A binder for this site on the regulatory protein RecX of Myxococcus xanthus faces a mostly helical surface where greasy side chains lie among charged and polar ones. It has to cover the former without leaving the latter cut off from water and short of partners. The binders compared here are variants of a 124-residue nanobody. All structures and outcomes are computed predictions, not measurements.

Target sequence: MDEARGGPDKKKERGPKRPRKVSPTYLENAALHYLKRYAATKSQLQRVLLRRVDRSIKFHGGERGEALAWVEALVAKLVRNGLLNDEAYAQMKAHSLRASGRSTRVIAQKLRLKGVPAEVVAKKVADATHEVSEEDAARIWARKKRLGPFRTQPGTREENRKRDLAALARAGFSFGIAKKVIDSNPA

Starting nanobody: EVQLVESGGGVVQPGRSLRLSCAASGFTVRDNDMHWVRQAPGKGLEWIGNIILRVYINYNPSLKSLVTISRDDSTNTLYLQMNSLRAEDTAIYYCAKDHPGSTSLNYLEALEYWGKGTLVTVSS

This is the structural model for those sequences.
Amino acid sequence: MDEARGGPDKKKERGPKRPRKVSPTYLENAALHYLKRYAATKSQLQRVLLRRVDRSIKFHGGERGEALAWVEALVAKLVRNGLLNDEAYAQMKAHSLRASGRSTRVIAQKLRLKGVPAEVVAKKVADATHEVSEEDAARIWARKKRLGPFRTQPGTREENRKRDLAALARAGFSFGIAKKVIDSNPA
Amino acid sequence: EVQLVESGGGVVQPGRSLRLSCAASGFTVRDNDMHWVRQAPGKGLEWIGNIILRVYINYNPSLKSLVTISRDDSTNTLYLQMNSLRAEDTAIYYCAKDHPGSTSLNYLEALEYWGKGTLVTVSS
Repeated sequence: MDEARGGPDKKKERGPKRPRKVSPTYLENAALHYLKRYAATKSQLQRVLLRRVDRSIKFHGGERGEALAWVEALVAKLVRNGLLNDEAYAQMKAHSLRASGRSTRVIAQKLRLKGVPAEVVAKKVADATHEVSEEDAARIWARKKRLGPFRTQPGTREENRKRDLAALARAGFSFGIAKKVIDSNPA
Repeated sequence: EVQLVESGGGVVQPGRSLRLSCAASGFTVRDNDMHWVRQAPGKGLEWIGNIILRVYINYNPSLKSLVTISRDDSTNTLYLQMNSLRAEDTAIYYCAKDHPGSTSLNYLEALEYWGKGTLVTVSS
């Protein structure tokens, strides 16, 4: 069944009225505009720029290989001048996620999805764990989700123990950590 | 033809200031990424700083407090202002044009055209 024909389940692409023809200068301006609004990894910015290239070529024609070379050179320039920095991005993102109570497993997964190299992911997850232990992160998460000792109706705590343990497991915490938090007193 | 001509060098006393110029022809300085580099006697090349993407200026952290890069679009000229000069600032100073197609992550490897340099001697 073709959902694209009958469903309003997502809005059709709101295309630009006329995509501009890509040039090195256009791509530079697009990159700077994006970076003013968003922290980005090298991989994320490449994707943003390649979408602009593909839309432009579809409308105006042109050589995709030449435009890819422009994107590569621009990204290298941004990296060597410090306007793109995957390590700084990963440090900031890992810190924010950890402060919100995310597990080491989820933090690593989110950083990898953003295109952060594996060695950098491992380093920044370790740094975040030194700031907030896995147990303390699980406690933050459990408090936020009102699990275990943090349930608003204490009388429901025992009957929901298995459900609350499963919730921490789905958040990426080990059984030992989940048990320790769910069976603890609120501090 | 691309040409870069540095000027403004000479002998100066320690503690004084000096402004170097780089007159460019064959391309528009505003539309290109431009760098200053120096080489002290018996030393390797030392990157000083750049002006890129029309407006972004970056400096070598070790020189950041001593130098200012600027550009005059009407004369197609790049400038390096140097303050509180010391004997160790004695060097040949070059301006250079970035290669727009470079994928190098090293500043010096990304440069395609260099001027002939201007000598600055800081002598007490």

Numbering runs sequentially along each chain and follows no antibody scheme. Every substitution is in the binder, and each step is made on the best variant so far, called the working design.

Q: In CDR2, L53 rests against target E28 and L32, while N106 in CDR3 grazes target R80. Any binding penalty from L53H with N106W?

A: Yes, a large predicted penalty, and the pair is dropped. The binder can no longer be placed reliably, so its new contacts are unknown. A polar histidine may suit the leucine's spot poorly, or the tryptophan may be too bulky, but this step cannot separate them.

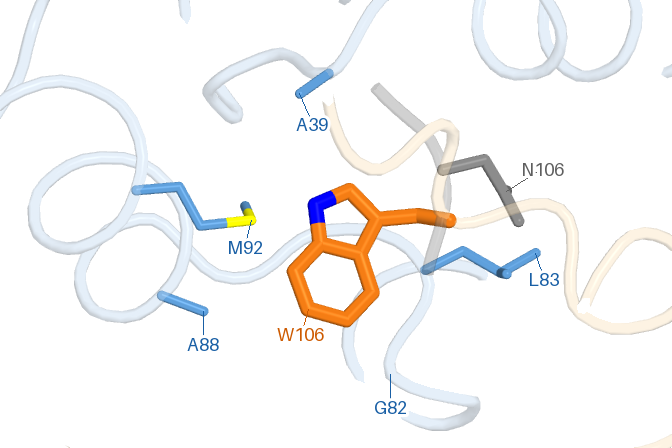
N106W is shown near target A39, G82, L83, A88 and M92, with the old binder laid onto the new pose, the old side chain gray, the new one orange and target residues blue. Here and below, any dashes link polar atoms that lie close in one sampled model; the description keeps to bonds found in a majority of the models.

Q: Binder N58, in CDR2, hydrogen-bonds to target N81. Does N58T leave the target more firmly bound?

A: No, about as firmly in the prediction, so N58 stays. Threonine makes no steady contact, while binder L53 picks up target K77. The hydrogen bond seems dispensable, perhaps because binder N50 also supplies one to that asparagine.

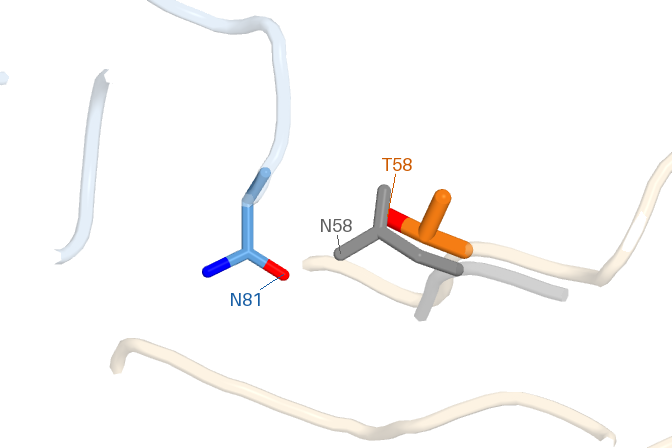
N58T is shown with target N81.

Q: S102, in CDR3, lightly brushes target A73, A76 and R80. Does S102I make the binder stick better?

A: No, predicted binding gets worse, and serine remains. The modelled pose is too uncertain to show why. A larger, branched side chain may be hard to fit beside the helix with the loop as it stands.

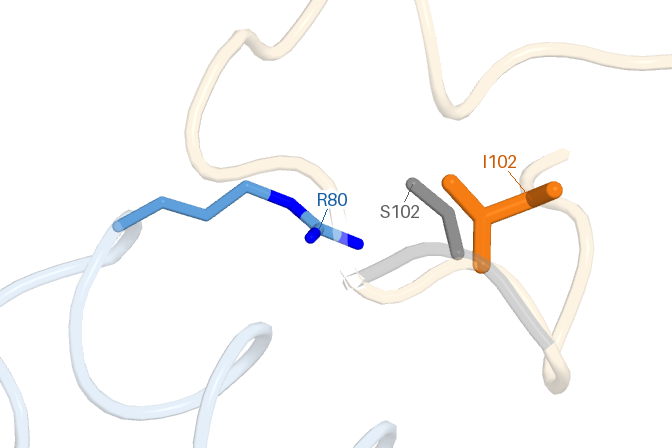
S102I is shown with target R80.

Q: P100, also in CDR3, only just reaches target A73. What is the expected binding outcome of P100I?

A: Likely impaired, so the working design is unchanged. Isoleucine touches A73 just as faintly. Elsewhere, binder L53 meets target K77 and binder R54 forms a salt bridge with target E28, while binder N58 loses its hydrogen bond. These mixed changes do not explain the result, though proline's stiffness may help shape the loop.

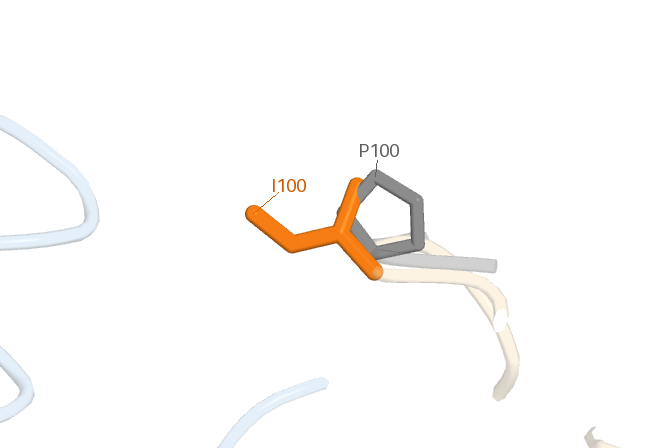
P100I is shown with no target residue close enough to draw.

Q: Binder L53 lies against target E28 and L32. In CDR3, G101 skims target A73, and L105 sits on target A76 and V79. Were the binder to carry L53W, G101I and L105W, how would it fare?

A: Likely far worse, and none is kept. No trustworthy pose emerges. All three add bulk, so crowding is plausible. Both steps that replace L53 fare very badly, which hints that it matters, although neither changes it alone.

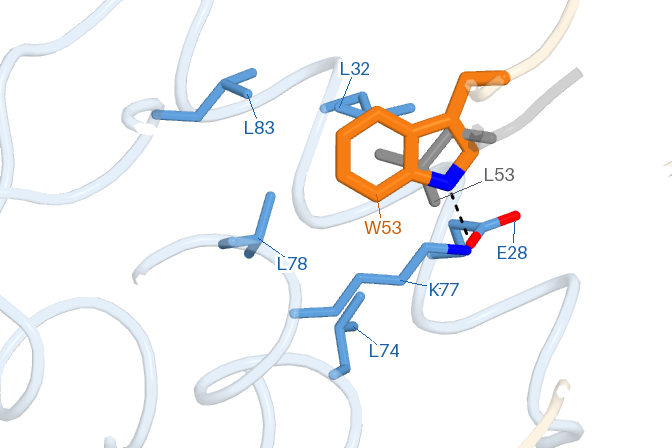
L53W is shown among target E28, L32, L74, K77, L78 and L83.

Q: Binder P100 grazes target A73, and S104 in the same loop has a backbone hydrogen bond to target R80. Any binding penalty from P100Y with S104Q?

A: Yes, a penalty is predicted, and both are set aside. The new contacts cannot be read with confidence. A backbone bond needs no particular side chain but does depend on the loop's path, which either substitution might disturb.

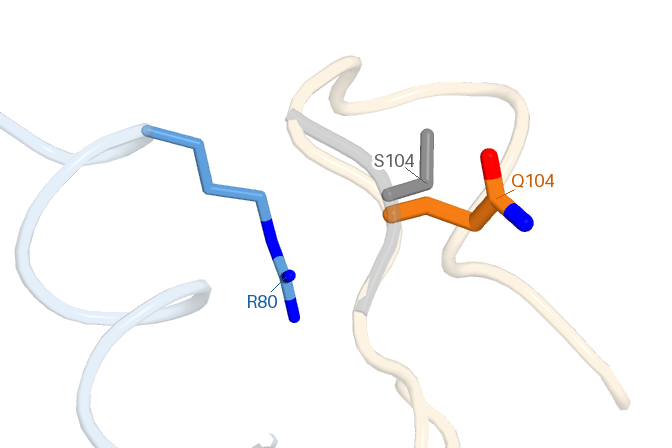
S104Q is shown with target R80.

Q: V55 in CDR2 has no steady contact with the target, and A110 in CDR3 scarcely reaches target R80. Do V55I and A110V leave the target more firmly bound?

A: Yes, more firmly as modelled, and both enter the working design. I55 still has no steady contact, but V110 now rests against R80, and binder L53 gains target K77. Arginine has a hydrocarbon stem that valine could cover better than alanine does. That is a plausible reason, though the gain belongs to the pair.

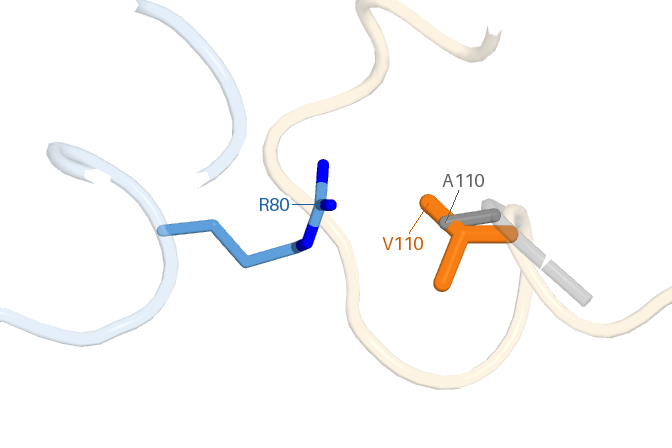
A110V is shown with target R80.

Q: Binder N58 still hydrogen-bonds to target N81. Does N58L make the binder stick better?

A: No, predicted binding is slightly worse, and leucine is not adopted. It leans on N81, as binder Y107 now does, while binder Y56 loses target L83. A greasy side chain of this size may be a poor neighbour for the amide, or may nudge CDR2 aside.

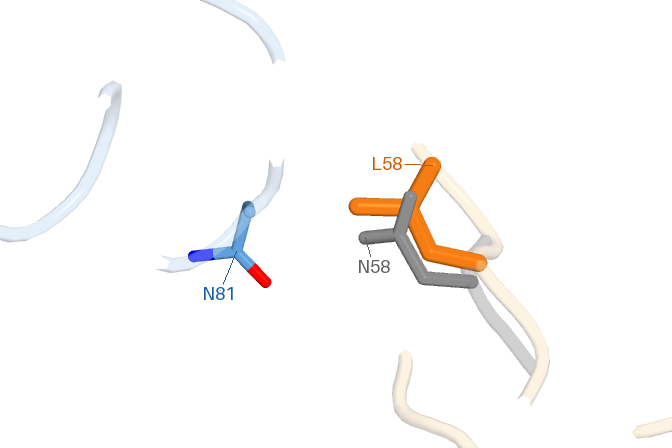
N58L is shown with target N81.

Q: D98 in CDR3 forms a salt bridge with target R80 in the starting design, but hardly reaches it in the working design. What is the expected binding outcome of D98E?

A: Likely improved, and the substitution is carried forward. E98 makes the salt bridge with R80. Glutamate has the same charge as aspartate and one more methylene group, so the benefit probably comes from reach.

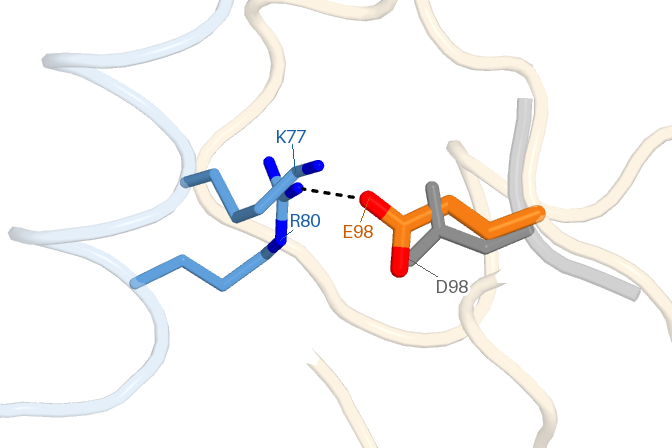
D98E is shown with target K77 and R80.

Q: Y56 in CDR2 covers target L32 and L83. In CDR3, S102 brushes target A73, A76 and R80, and L105 sits on target V79. What is the impact of Y56I, S102I and L105Q on binding strength?

A: Computed strength is about the same, and the working design stays. I56 keeps both leucine contacts, and I102 just grazes R80. Q105 lies along R80 and hydrogen-bonds to the target backbone at A76 and R80. Binder T103 gains target A76, while binder D33 loses its packing against target K77. Since S102I alone is unfavorable earlier, the glutamine's bonds may be offsetting a cost.

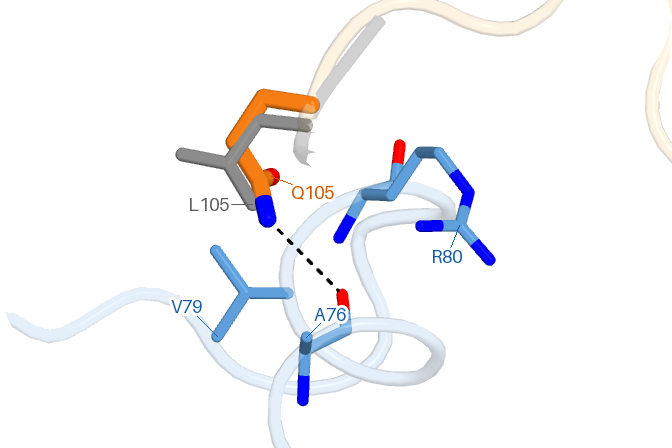
L105Q is shown with target A76, V79 and R80.

Q: In CDR2, I52 presses on target N81, N58 hydrogen-bonds to it, and I55 has no steady contact. Were the binder to carry I52V, I55V and N58T, how would it fare?

A: Likely on par with the working design, which is retained. V52 and T58 touch N81 only faintly, and V55 makes no steady contact. Undoing V55I here at no evident cost suggests, without proving, that A110V supplies the earlier gain.

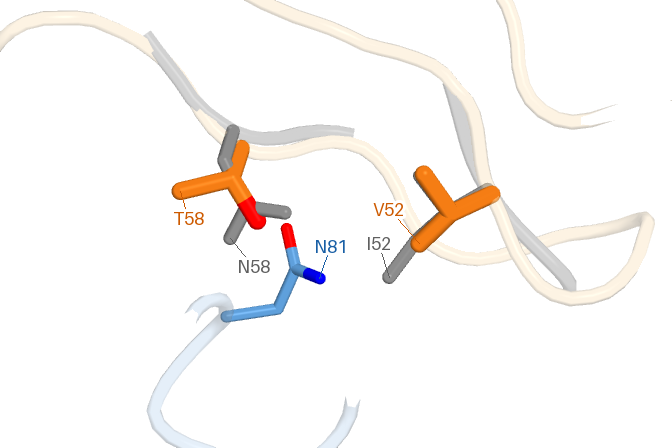
I52V and N58T are shown with target N81.

Q: Binder Y56 lies across target L32 and L83. Any binding penalty from Y56M?

A: None is predicted, and no bonus either, so tyrosine stays. Methionine keeps L83 but loses L32, and binder D33 now sits near the like charge of target E28. A flexible hydrophobic chain seems an adequate stand-in for the ring.

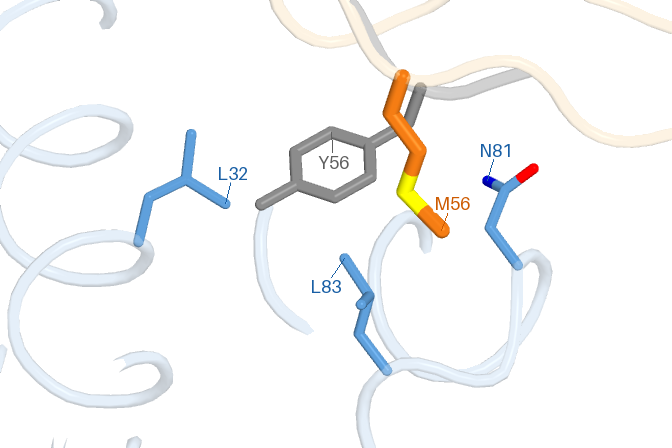
Y56M is shown with target L32, N81 and L83.

Q: With binder Y56 again on target L32 and L83, does Y56V leave the target more firmly bound?

A: No, about as firmly by prediction, and it is not kept. Valine scarcely reaches either leucine, while binder I52 gains target K77. Either close packing at position 56 adds little, or the new contact compensates.

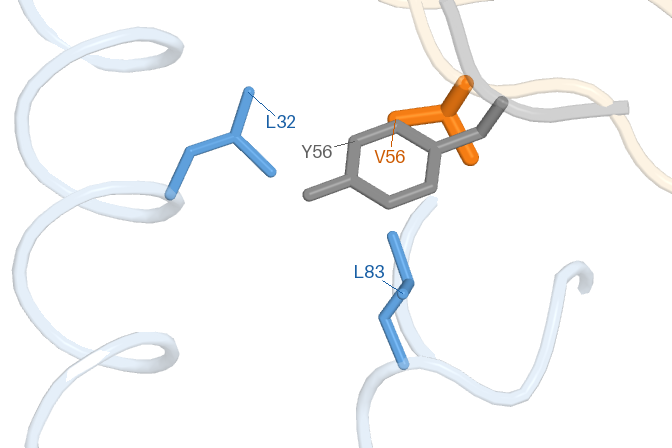
Y56V is shown with target L32 and L83.

Q: Binder N58 hydrogen-bonds to target N81. In CDR3, G101 skims target A73, and S102 brushes target A73, A76 and R80. Do N58T, G101L and S102A make the binder stick better?

A: Yes, predicted binding improves slightly, and all three join the working design. L101 settles against target A69 and W70, T58 and A102 make only glancing contacts, and binder I52 gains target K77. N58T alone is neutral earlier, so the leucine's new hydrophobic contact is a reasonable explanation, but no variant isolates it.

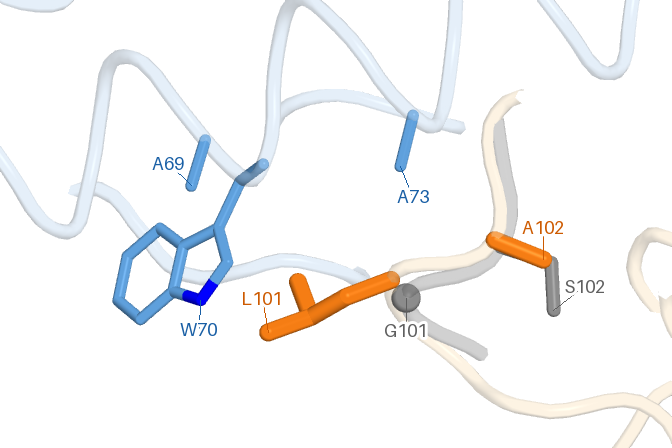
S102A and G101L are shown with target A69, W70 and A73.

Q: Binder P100 grazes target A73, and binder L105 now rests on target V79 and R80. What is the impact of P100F with L105S on binding strength?

A: Expected strength is essentially unaffected, and neither is adopted. F100 lies against target P24 and W70, whereas S105 keeps only a faint touch on R80. Binder R54 gains a salt bridge with target E28, and binder T103 meets target A73. Packing gained in one part of the loop may balance packing lost in another.

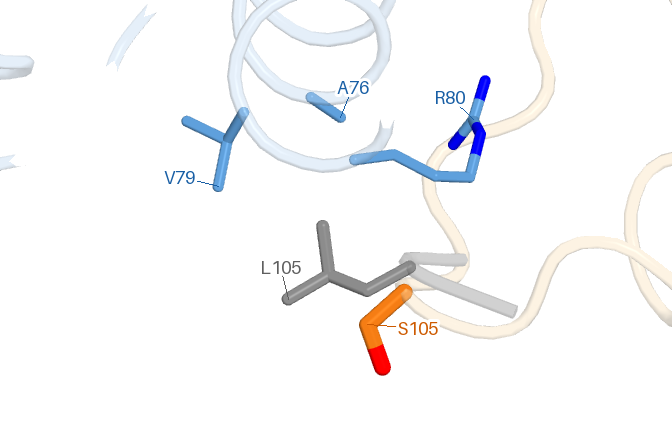
L105S is shown with target A76, V79 and R80.

The best design overall carries V55I, N58T, D98E, G101L, S102A and A110V. It is predicted to bind far better than the start, and its modelled interface is moderately confident.

Final sequence: EVQLVESGGGVVQPGRSLRLSCAASGFTVRDNDMHWVRQAPGKGLEWIGNIILRIYITYNPSLKSLVTISRDDSTNTLYLQMNSLRAEDTAIYYCAKEHPLATSLNYLEVLEYWGKGTLVTVSS

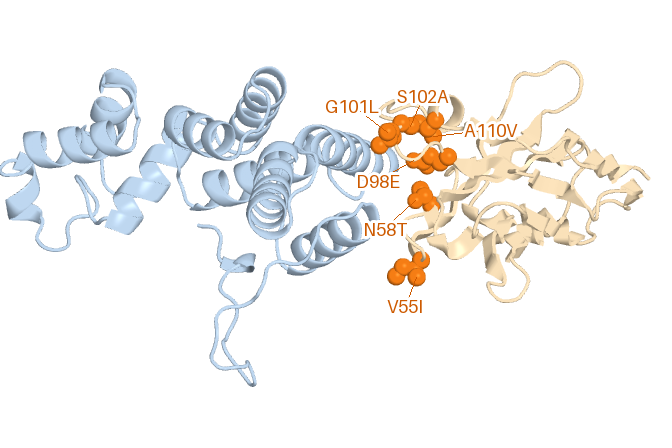
The whole final complex is shown with the target pale blue, the binder pale orange and the side chains that differ from the start as orange spheres.

The predictions favor a binder that surrounds target R80. The clearest preference is for an acid long enough to reach it, glutamate at binder position 98. Around the same arginine, binder S104 and Y107 supply hydrogen bonds, and L105, Y107 and V110 supply packing. Binder D33 in CDR1 pairs with target K77, and binder N50 hydrogen-bonds to target N81, though neither is varied. Leucine appears to suit binder position 53, against target E28, L32 and K77, and position 101, against target A69 and W70, on the evidence of combined substitutions.

Binder position 56 tolerates several hydrophobic side chains, and position 58 accepts asparagine or threonine a little more readily than leucine. The predictions disfavor isoleucine introduced alone at 100 or 102, P100Y paired with S104Q, and above all the combinations that replace L53 with an aromatic ring while adding bulk to CDR3.